Mutating a minibinder against competence damage-inducible protein A

The target is competence damage-inducible protein A from Candidatus Mesenet, possibly one domain of it: MLDQDILNKALACYKKIKESNFKIAIAESCSGGLLSFLFTTAAGASTILDCAFVTYSNDSKSKILGVQEETLRNYGAVSKEVANEMACGALLRSNANIAVAITGIAGPGGGSSCKPVGLVYISCMLSKVNIDCKEYHFNYDDRNKIQVAAADAALDFILDRVENA

The starting design is a 64-residue minibinder: MSEFFKGLDASKMSPKEIKKAKKQFIAYAKENGESPLSEMQALLNKGELTEEELEKLIEVYHAQ

Backbone model:
Amino acid sequence: MLDQDILNKALACYKKIKESNFKIAIAESCSGGLLSFLFTTAAGASTILDCAFVTYSNDSKSKILGVQEETLRNYGAVSKEVANEMACGALLRSNANIAVAITGIAGPGGGSSCKPVGLVYISCMLSKVNIDCKEYHFNYDDRNKIQVAAADAALDFILDRVENA
Amino acid sequence: MSEFFKGLDASKMSPKEIKKAKKQFIAYAKENGESPLSEMQALLNKGELTEEELEKLIEVYHAQ
């Protein structure tokens, strides 16, 4: 399931965040806590990982992270808008200065013609004023492969944001 | 419109004032064809909000 390449990438993210004297908060939905787990595989993770939120239900996104009910209603949980509000909520409710959020459709169910299985949004917020969100389309028919792909893409996105900060 | 959103401070606002400010900003962003956080970023990029004002607005927007 987890190969050495993704573990090495998690270690690279850990080292870069530590070099920058940053702390990260993570908000997960479809990825189930996998991104958070990957950070804990680095010895000394507690120096940079502040906290993680696994807000699997829409209600938990609202109650725990402050995602607006109107945003969930207007855009759905799998959207750029909800991903951004999840990241912002995680940042505000933590001692971190980076937040990353993942929301998407790992399948095999839950997709539609407009939002197919494999659609994932990843938002990365660097300080309260610097937010970016990417839309991914993972073409796997295996739920676990989509979850791993989402976590892997999030590591790439985090690394890019910290390297260019 | 931007003047109203410049003076917000969640630590000095009642829950009712926070809820009203959220609804007002959501409506404002919709009028500009943006989602709320996208509009906040656009206002910063245009120089209509400072970074400190944006931080305060985000805190109000995510307040419980």
């Amino acid at each position: 399931m987890l190969d050495q390449d993704i573990l090495n990438k998690a270690l690279a993210c850990y080292k870069k965040i530590k070099e920058s004297n940053f702390k990260i908060a993570i908000a997960e939905s479809c990825s189930g806590g996998l991104l958070s787990f990957l950070f804990t595989t680095a010895a000394g993770a507690s120096t940079i990982l502040d906290c993680a939120f696994v807000t699997y239900s829409n209600d938990s996104k609202s109650k725990i992270l402050g995602v607006q009910e109107e945003t969930l209603r207007n855009y759905g949980a799998v959207s750029k808008e909800v991903a951004n509000e999840m990241a912002c909520g995680a940042l505000l409710r933590s001692n971190a200065n980076i937040a990353v959020a993942i929301t998407g459709i790992a399948g095999p169910g839950g997709g539609s013609s407009c939002k197919p299985v494999g659609l994932v949004y990843i938002s990365c917020m660097l300080s309260k004023v610097n937010i970016d969100c990417k839309e991914y389309h993972f073409n796997y028919d295996d739920r676990n492969k989509i979850q791993v792909a989402a976590a892997d893409a999030a590591l790439d996105f985090i690394l890019d944001r910290v390297e260019n900060a | 419109m931007s003047e109203f959103f410049k003076g917000l401070d969640a630590s000095k606002m009642s829950p009712k004032e926070i809820k009203k400010a959220k609804k007002q900003f959501i409506a404002y962003a919709k009028e500009n064809g943006e989602s709320p956080l996208s509009e906040m970023q656009a206002l910063l990029n245009k120089g209509e909000l400072t970074e400190e004002e944006l931080e305060k607005l985000i805190e109000v927007y995510h307040a419980q």

All structures and binding outcomes here were predicted by computer, and none was measured experimentally.

The first design carried Lys22→Ser/Gln41→Trp, and predicted binding was much weaker than for the starting sequence. Gln41, in the binder's third helix, had donated a hydrogen bond to the backbone of target Val129, while Lys22, in the second helix, only grazed target Gln68. The mutant could not be placed on the target with confidence. A rigid indole may fit poorly where a slender amide reached the backbone, but either mutation could have been responsible.

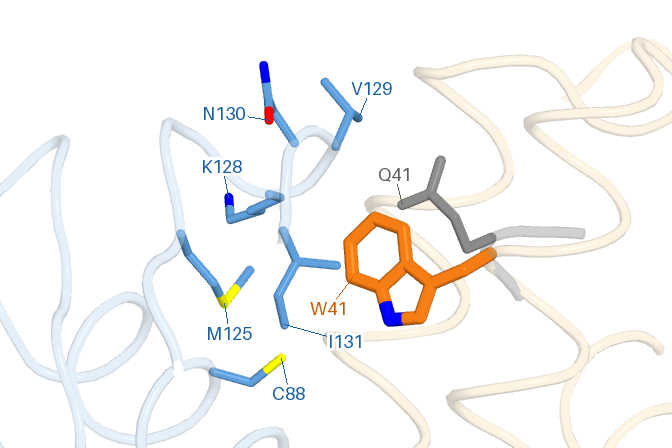
Gln41→Trp near target Val129, Asn130 and Ile131, with the old side chain in gray, the new one in orange and target residues in blue. Each close-up shows one of several predicted models, with close polar atoms joined by dashes; only those that persist from model to model count as bonds in the text.

His62→Gln, in the binder's fourth helix, gave a better predicted binder. Histidine had lain against target Gly66, Glu85, Cys88 and Leu92 and hydrogen-bonded to the Glu85 backbone. Glutamine kept that bond and the packing on Cys88 and Leu92, and added a bond to the backbone of target Leu65. The binder's main chain still bonded to target Arg93. A flexible side chain probably fitted this partly nonpolar site more easily than a ring. This became the working design.

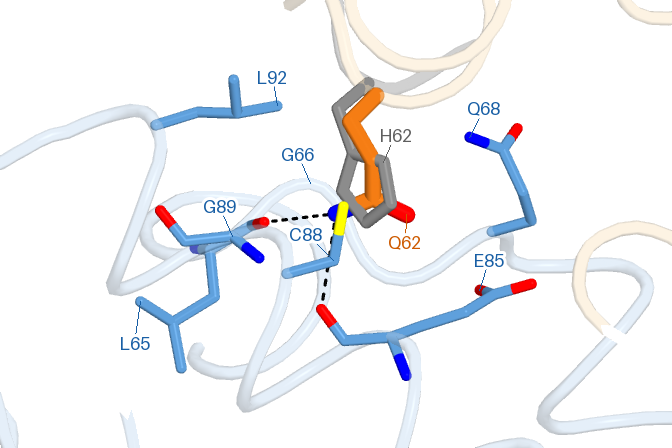
His62→Gln among target Leu65, Gly66, Glu85, Cys88 and Leu92.

With Ile58→Met, a turn earlier in the same helix, predicted binding was essentially unchanged. Isoleucine had rested on target Leu92, whereas the longer methionine reached Cys88, Met125 and Lys128. Elsewhere, binder Ser35 lost touch with target Tyr75. The gains and losses may have cancelled, and the working design kept Ile58.

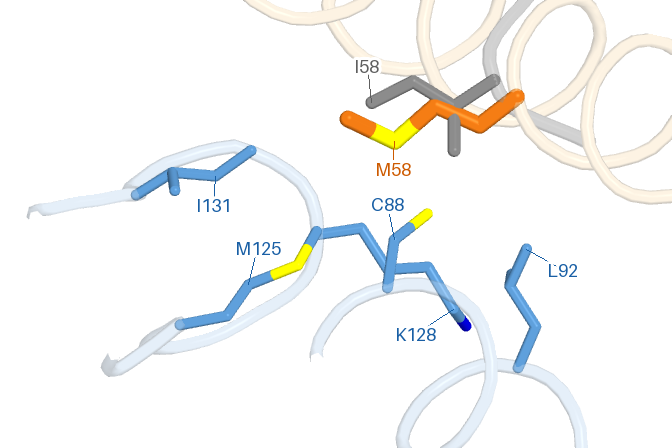
Ile58→Met beside target Cys88, Leu92, Met125 and Lys128.

Lys22→Met/Glu59→Asp made a much poorer predicted binder. Met22 had no lasting contact with the target, but the lysine had hardly had one either. In the fourth helix, Asp59 preserved the glutamate's salt bridge to target Lys128, and binder Ile58 gained contact with that lysine. These contacts did not explain the loss. Aspartate is less favorable in helices than glutamate, although its effect could not be separated from that of Met22.

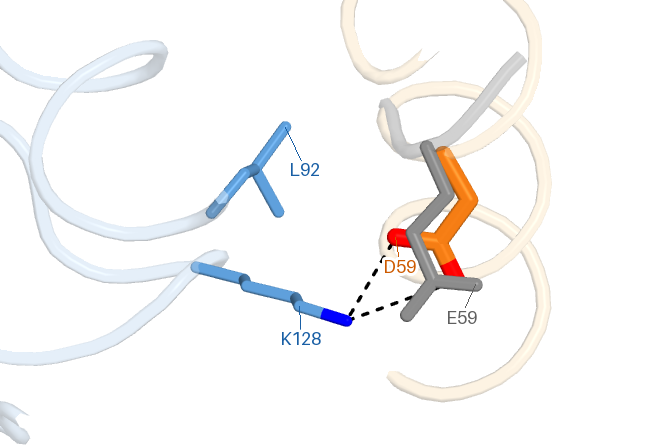
Glu59→Asp with target Leu92 and Lys128.

Predicted binding was weaker with Glu59→Met. The uncharged methionine gave up the salt bridge to target Lys128 and only brushed Leu92. Binder Glu55 paired with the lysine instead, but apparently did not make up for the lost interaction, so Glu59 stayed.

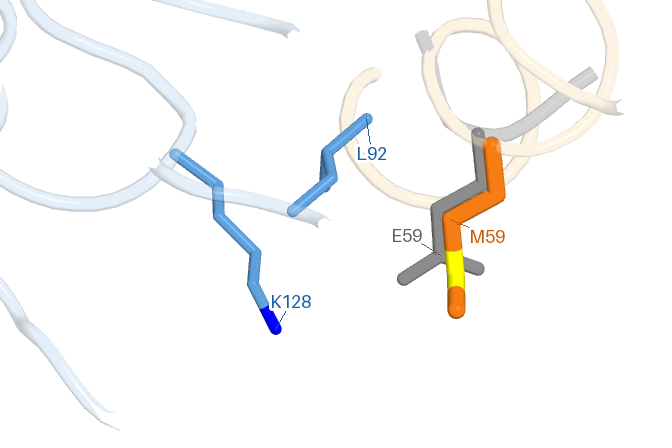
Glu59→Met next to target Leu92 and Lys128.

Leu54→Val left predicted binding about where it had been. Both side chains reached from the fourth helix to Val129, in a target loop. In the mutant, binder Leu44 also touched Val129, and binder Gln62 bonded to the backbone of target Gly66. A smaller nonpolar residue seemed tolerable in this setting, but it offered no advantage and was not kept.

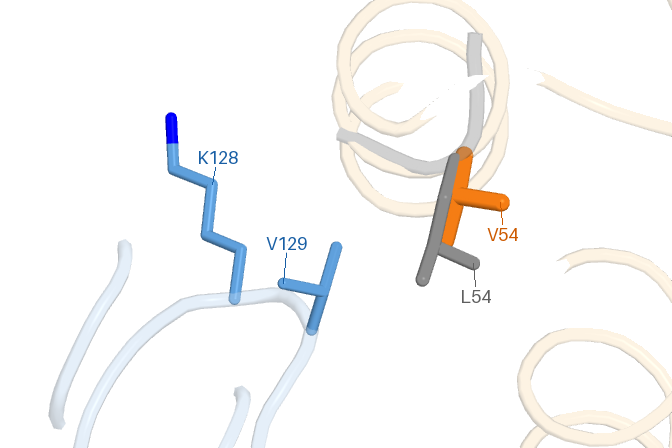
Leu54→Val by target Lys128 and Val129.

The Gln62→Arg design was a far poorer predicted binder, and its position on the target was uncertain. Glutamine had combined backbone hydrogen bonds with packing on target Cys88 and Leu92. Arginine probably brought too much length and an unwelcome positive charge to this site, which lies close to target Arg93.

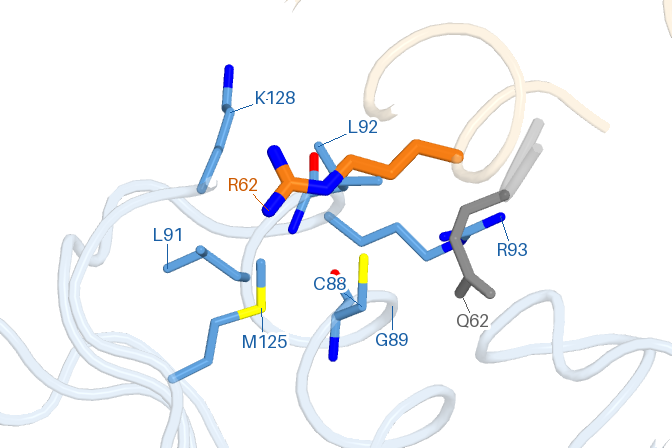
Gln62→Arg, overlaid on the earlier design's pose, near target Cys88, Leu92 and Arg93.

Glu51→Met weakened predicted binding greatly. The glutamate, in the binder's fourth helix, had leaned on target Val129, and the mutant yielded no reliable binding arrangement. Methionine might seem a natural partner for valine, so the old contact did not account for the result. The negative charge may have mattered to the binder's own structure or to its approach to the target.

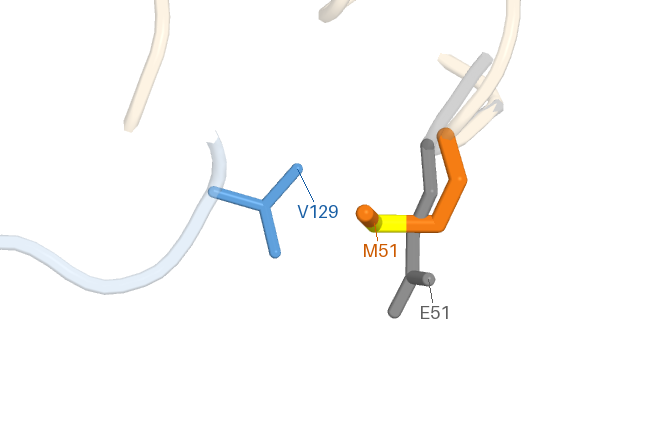
Glu51→Met, superimposed on the earlier design's pose, with target Val129.

For Gln41→Arg/Ile58→Val, predicted binding was much weaker, with no well-defined complex. The mutations replaced the amide that bonded to the backbone of target Val129 and shortened the side chain that covered target Leu92. Both replacements of Gln41 had now accompanied a large loss, which suggested that the glutamine mattered, though neither was made alone.

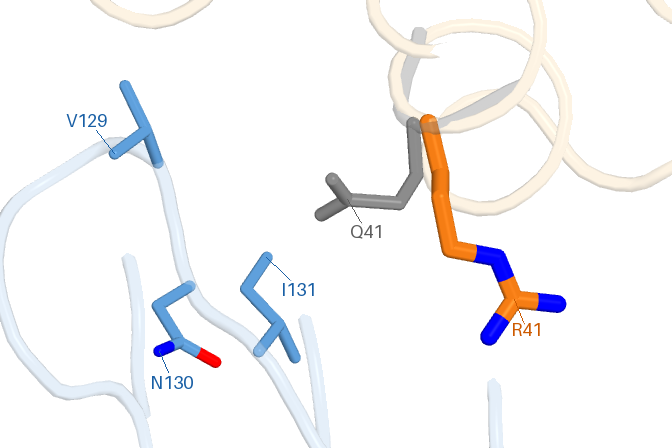
Gln41→Arg, placed on the earlier design's pose, beside target Val129, Asn130 and Ile131.

Leu54→Met/Ile58→Met produced a better predicted binder. Met54 lay on target Val129 as leucine had, and Met58 again exchanged Leu92 for Cys88, Met125 and Lys128. Since Met58 alone had made no difference, the gain appeared to need Met54, either in its own right or in combination. Two flexible nonpolar side chains a turn apart may have settled together against the target's loop and adjoining strand. Both entered the working design.

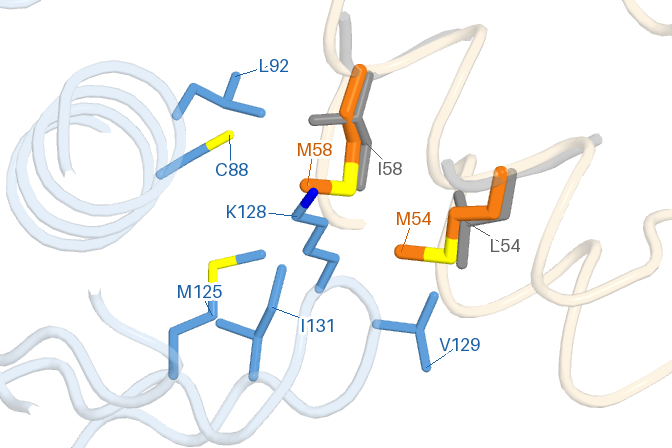
Leu54→Met/Ile58→Met with target Cys88, Leu92, Met125, Lys128 and Val129.

Met58→Lys was predicted to bind far more weakly, and no dependable placement emerged. Methionine had fitted against target Cys88, Met125 and Lys128. Lysine is similarly long and flexible, but its charged tip would probably have been poorly solvated on this largely nonpolar patch and repelled by Lys128.

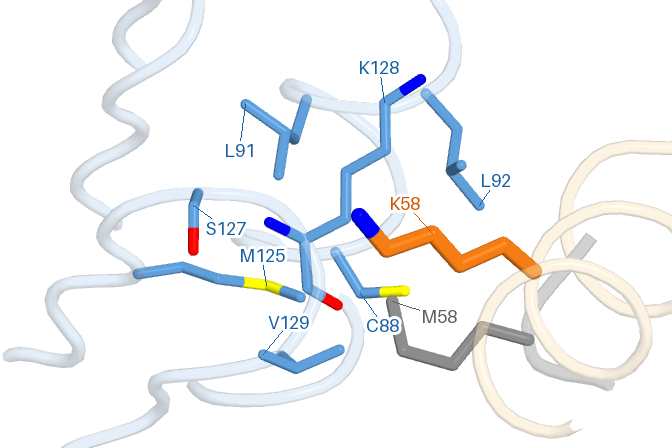
Met58→Lys, laid over the earlier design's pose, among target Cys88, Leu92, Met125 and Lys128.

Met58→Arg/Gln62→Arg also gave a much poorer predicted binder, whose docking was unresolved. Both original residues had packed on target Cys88, and the mutations put positive charges into a region flanked by target Lys128 and Arg93. Arg62 had already been very damaging alone, so this design revealed little about Arg58 itself.

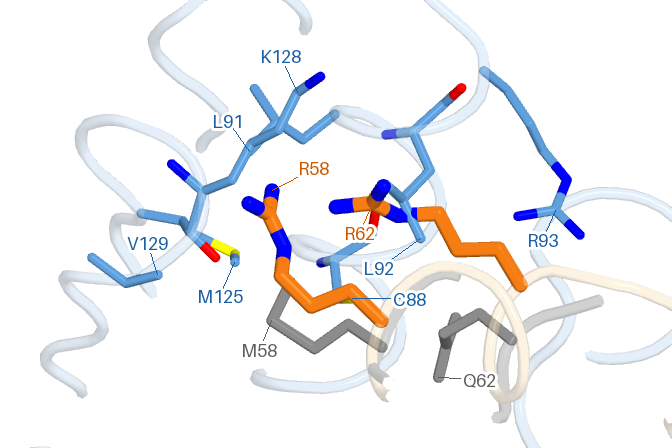
Met58→Arg/Gln62→Arg, shown on the earlier design's pose, near target Cys88, Leu92, Arg93, Met125 and Lys128.

Predicted binding became much weaker with Leu37→Gly. Leucine had extended from the binder's third helix onto Asn84 and Glu85 in a target helix, and without it the complex could not be modelled confidently. Glycine has no side chain to cover that surface and tends to destabilize helices, and both effects may have contributed.

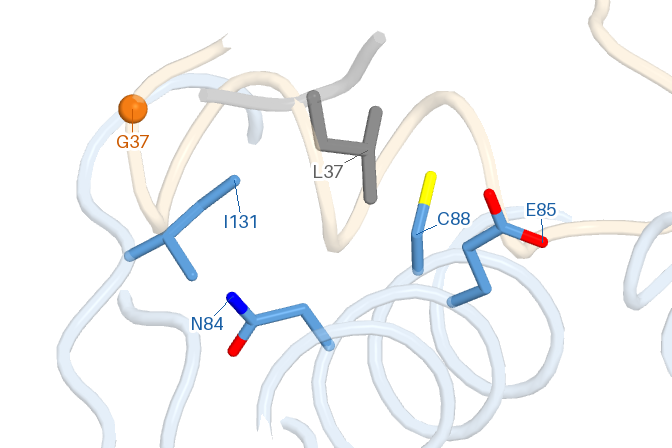
Leu37→Gly, mapped onto the earlier design's pose, by target Asn84, Glu85, Cys88 and Ile131.

The Met54→Val/Tyr61→His design was a far poorer predicted binder, with no trustworthy pose. Met54 had covered target Val129. Tyr61, in the fourth helix, had packed on target Gln68 and Glu85, hydrogen-bonded to Thr71 and Glu85, and bonded through its main chain to Gln68. The shorter histidine probably could not span the same partners. Valine had been tolerated at position 54, which cast suspicion on His61, but that was before Met58 was present.

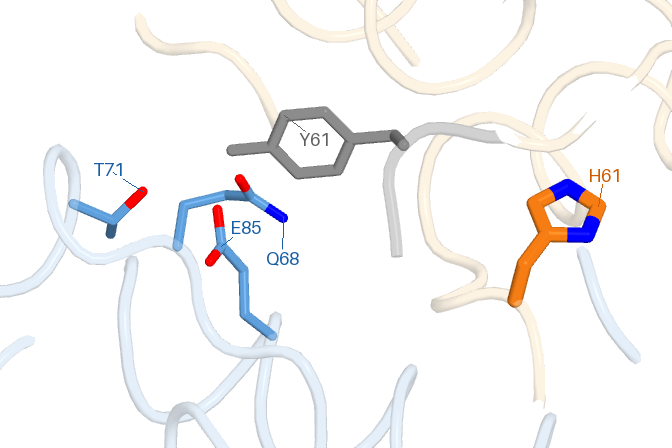
Tyr61→His, overlaid on the earlier design's pose, with target Gln68, Thr71 and Glu85.

With Ile26→Thr/Gln62→Met, predicted binding was stronger. Position 26, in the binder's second helix, made only glancing contact with target Glu70 before and after. Met62 gave up the glutamine's hydrogen bonds to the backbone of target Leu65 and Glu85, but packed on Gly66 as well as Glu85, Cys88 and Leu92, and retained the main-chain bond to Arg93. Close nonpolar packing may have been worth more here than polar bonds, although Thr26 could have contributed. The working design took both mutations.

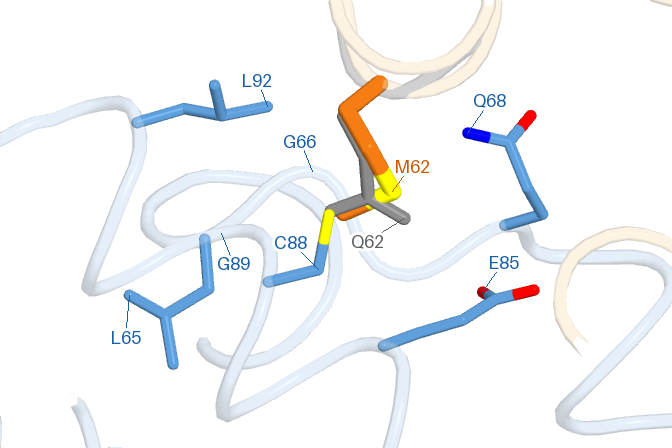
Gln62→Met among target Leu65, Gly66, Glu85, Cys88 and Leu92.

Met58→Arg/Met62→Phe led to much weaker predicted binding. Arg58 still touched target Cys88 and Met125, reached Val129 and bonded to the Lys128 backbone. Phe62 kept the methionine's partners and added target Gly89. Elsewhere, however, binder Gln41 lost a backbone bond with target Ile131, binder Glu59 lost its salt bridge, and binder Tyr61 no longer packed on target Glu85. The bulkier pair seemed to have made local contacts at the expense of the surrounding interface.

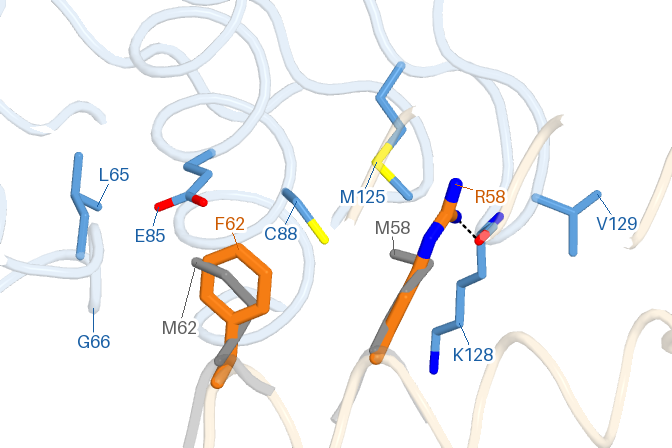
Met58→Arg/Met62→Phe with target Gly66, Glu85, Cys88, Met125, Lys128 and Val129.

Leu44→Lys/Met58→Arg made a much poorer predicted binder that lacked a clear binding mode. Leu44, in the third helix, had packed on target Val129, and Met58 on the patch beside it. Both nonpolar residues became positively charged near target Lys128. Their separate effects were unknown, but every design with a positive charge at position 58 had fared very badly.

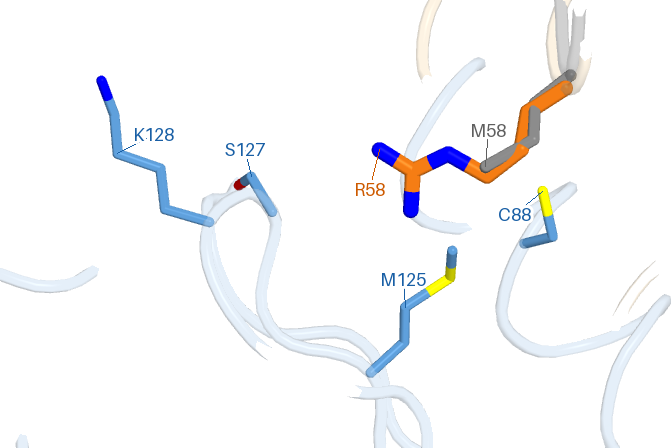
Met58→Arg near target Cys88, Met125, Ser127 and Lys128.

For Met58→Ile/Met62→Ile, predicted binding was weaker. Ile58 contacted target Cys88 and Leu92 but no longer reached Met125 or Lys128. Ile62 had the same partners as methionine, and binder Glu59 gained contact with target Leu92. Nonpolar character alone was apparently not enough, and the shorter, branched side chains may have followed the surface less closely. The methionines were retained.

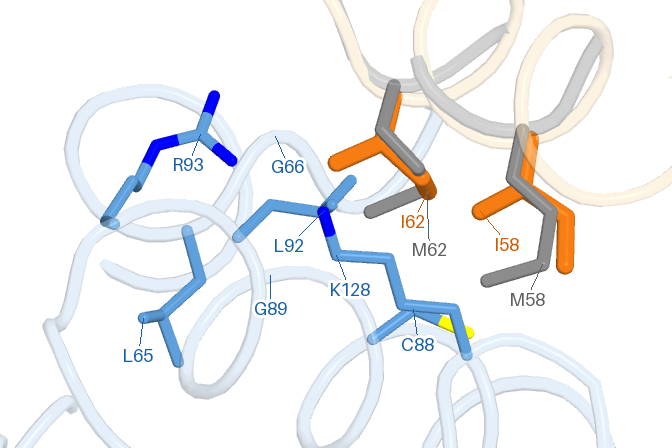
Met58→Ile/Met62→Ile beside target Gly66, Cys88, Leu92, Arg93 and Lys128.

Met62→His, which restored the starting residue, was predicted to bind much more weakly. Histidine touched the same target residues, Gly66, Glu85, Cys88 and Leu92, and even added a hydrogen bond to the Glu85 backbone, so the contacts alone did not explain the drop. A rigid polar ring probably fitted less well or cost more to bury. Because Thr26 was unchanged, this comparison showed that methionine itself was favored over histidine.

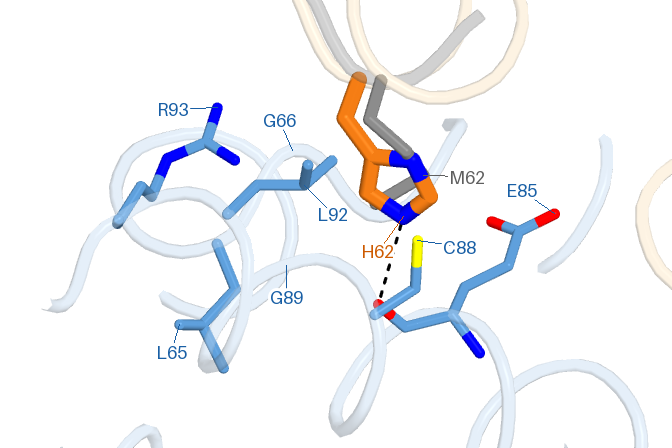
Met62→His among target Leu65, Gly66, Glu85, Cys88, Leu92 and Arg93.

The best design overall differed from the start by Ile26→Thr/Leu54→Met/Ile58→Met/His62→Met. It was a far better predicted binder, with a confidently modelled interface.

Its sequence was: MSEFFKGLDASKMSPKEIKKAKKQFTAYAKENGESPLSEMQALLNKGELTEEEMEKLMEVYMAQ

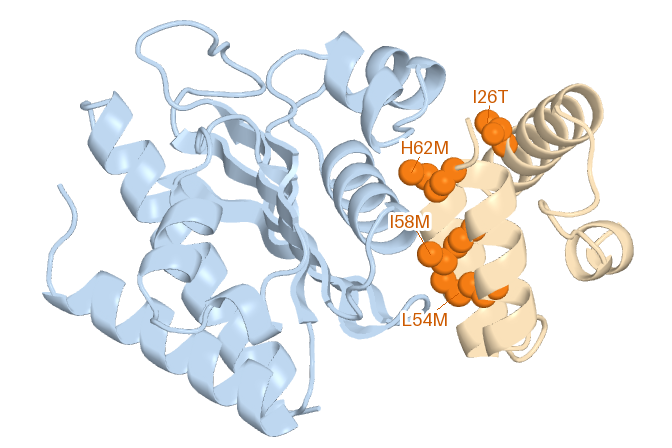
The final complex, with the target in pale blue, the binder in pale orange and the side chains that differ from the start as orange spheres.

Against this target, the predictions favored a row of flexible nonpolar side chains along the binder's fourth helix: Met54 on target Val129, Met58 on Cys88, Met125 and Lys128, and Met62 on Gly66, Glu85, Cys88 and Leu92. Around that row, they favored keeping Leu37 against target Asn84, Glu85 and Cys88, an acidic Glu59 opposite target Lys128, and Glu51, whose role remained unclear. The evidence was less direct for Gln41 bonding to the target backbone, Leu44 on target Val129, and Tyr61 bridging target Gln68, Thr71 and Glu85, since these were only changed in pairs of mutations.

The predictions argued against positive charge at binder positions 58 and 62, glycine at 37 and methionine at 51 or 59. They also disfavored histidine at 62 and, less certainly, phenylalanine there or branched side chains at both 58 and 62. An added hydrogen bond did not reliably strengthen predicted binding, and the favored side chains were those that appeared to fit the nonpolar center while leaving the surrounding polar contacts intact.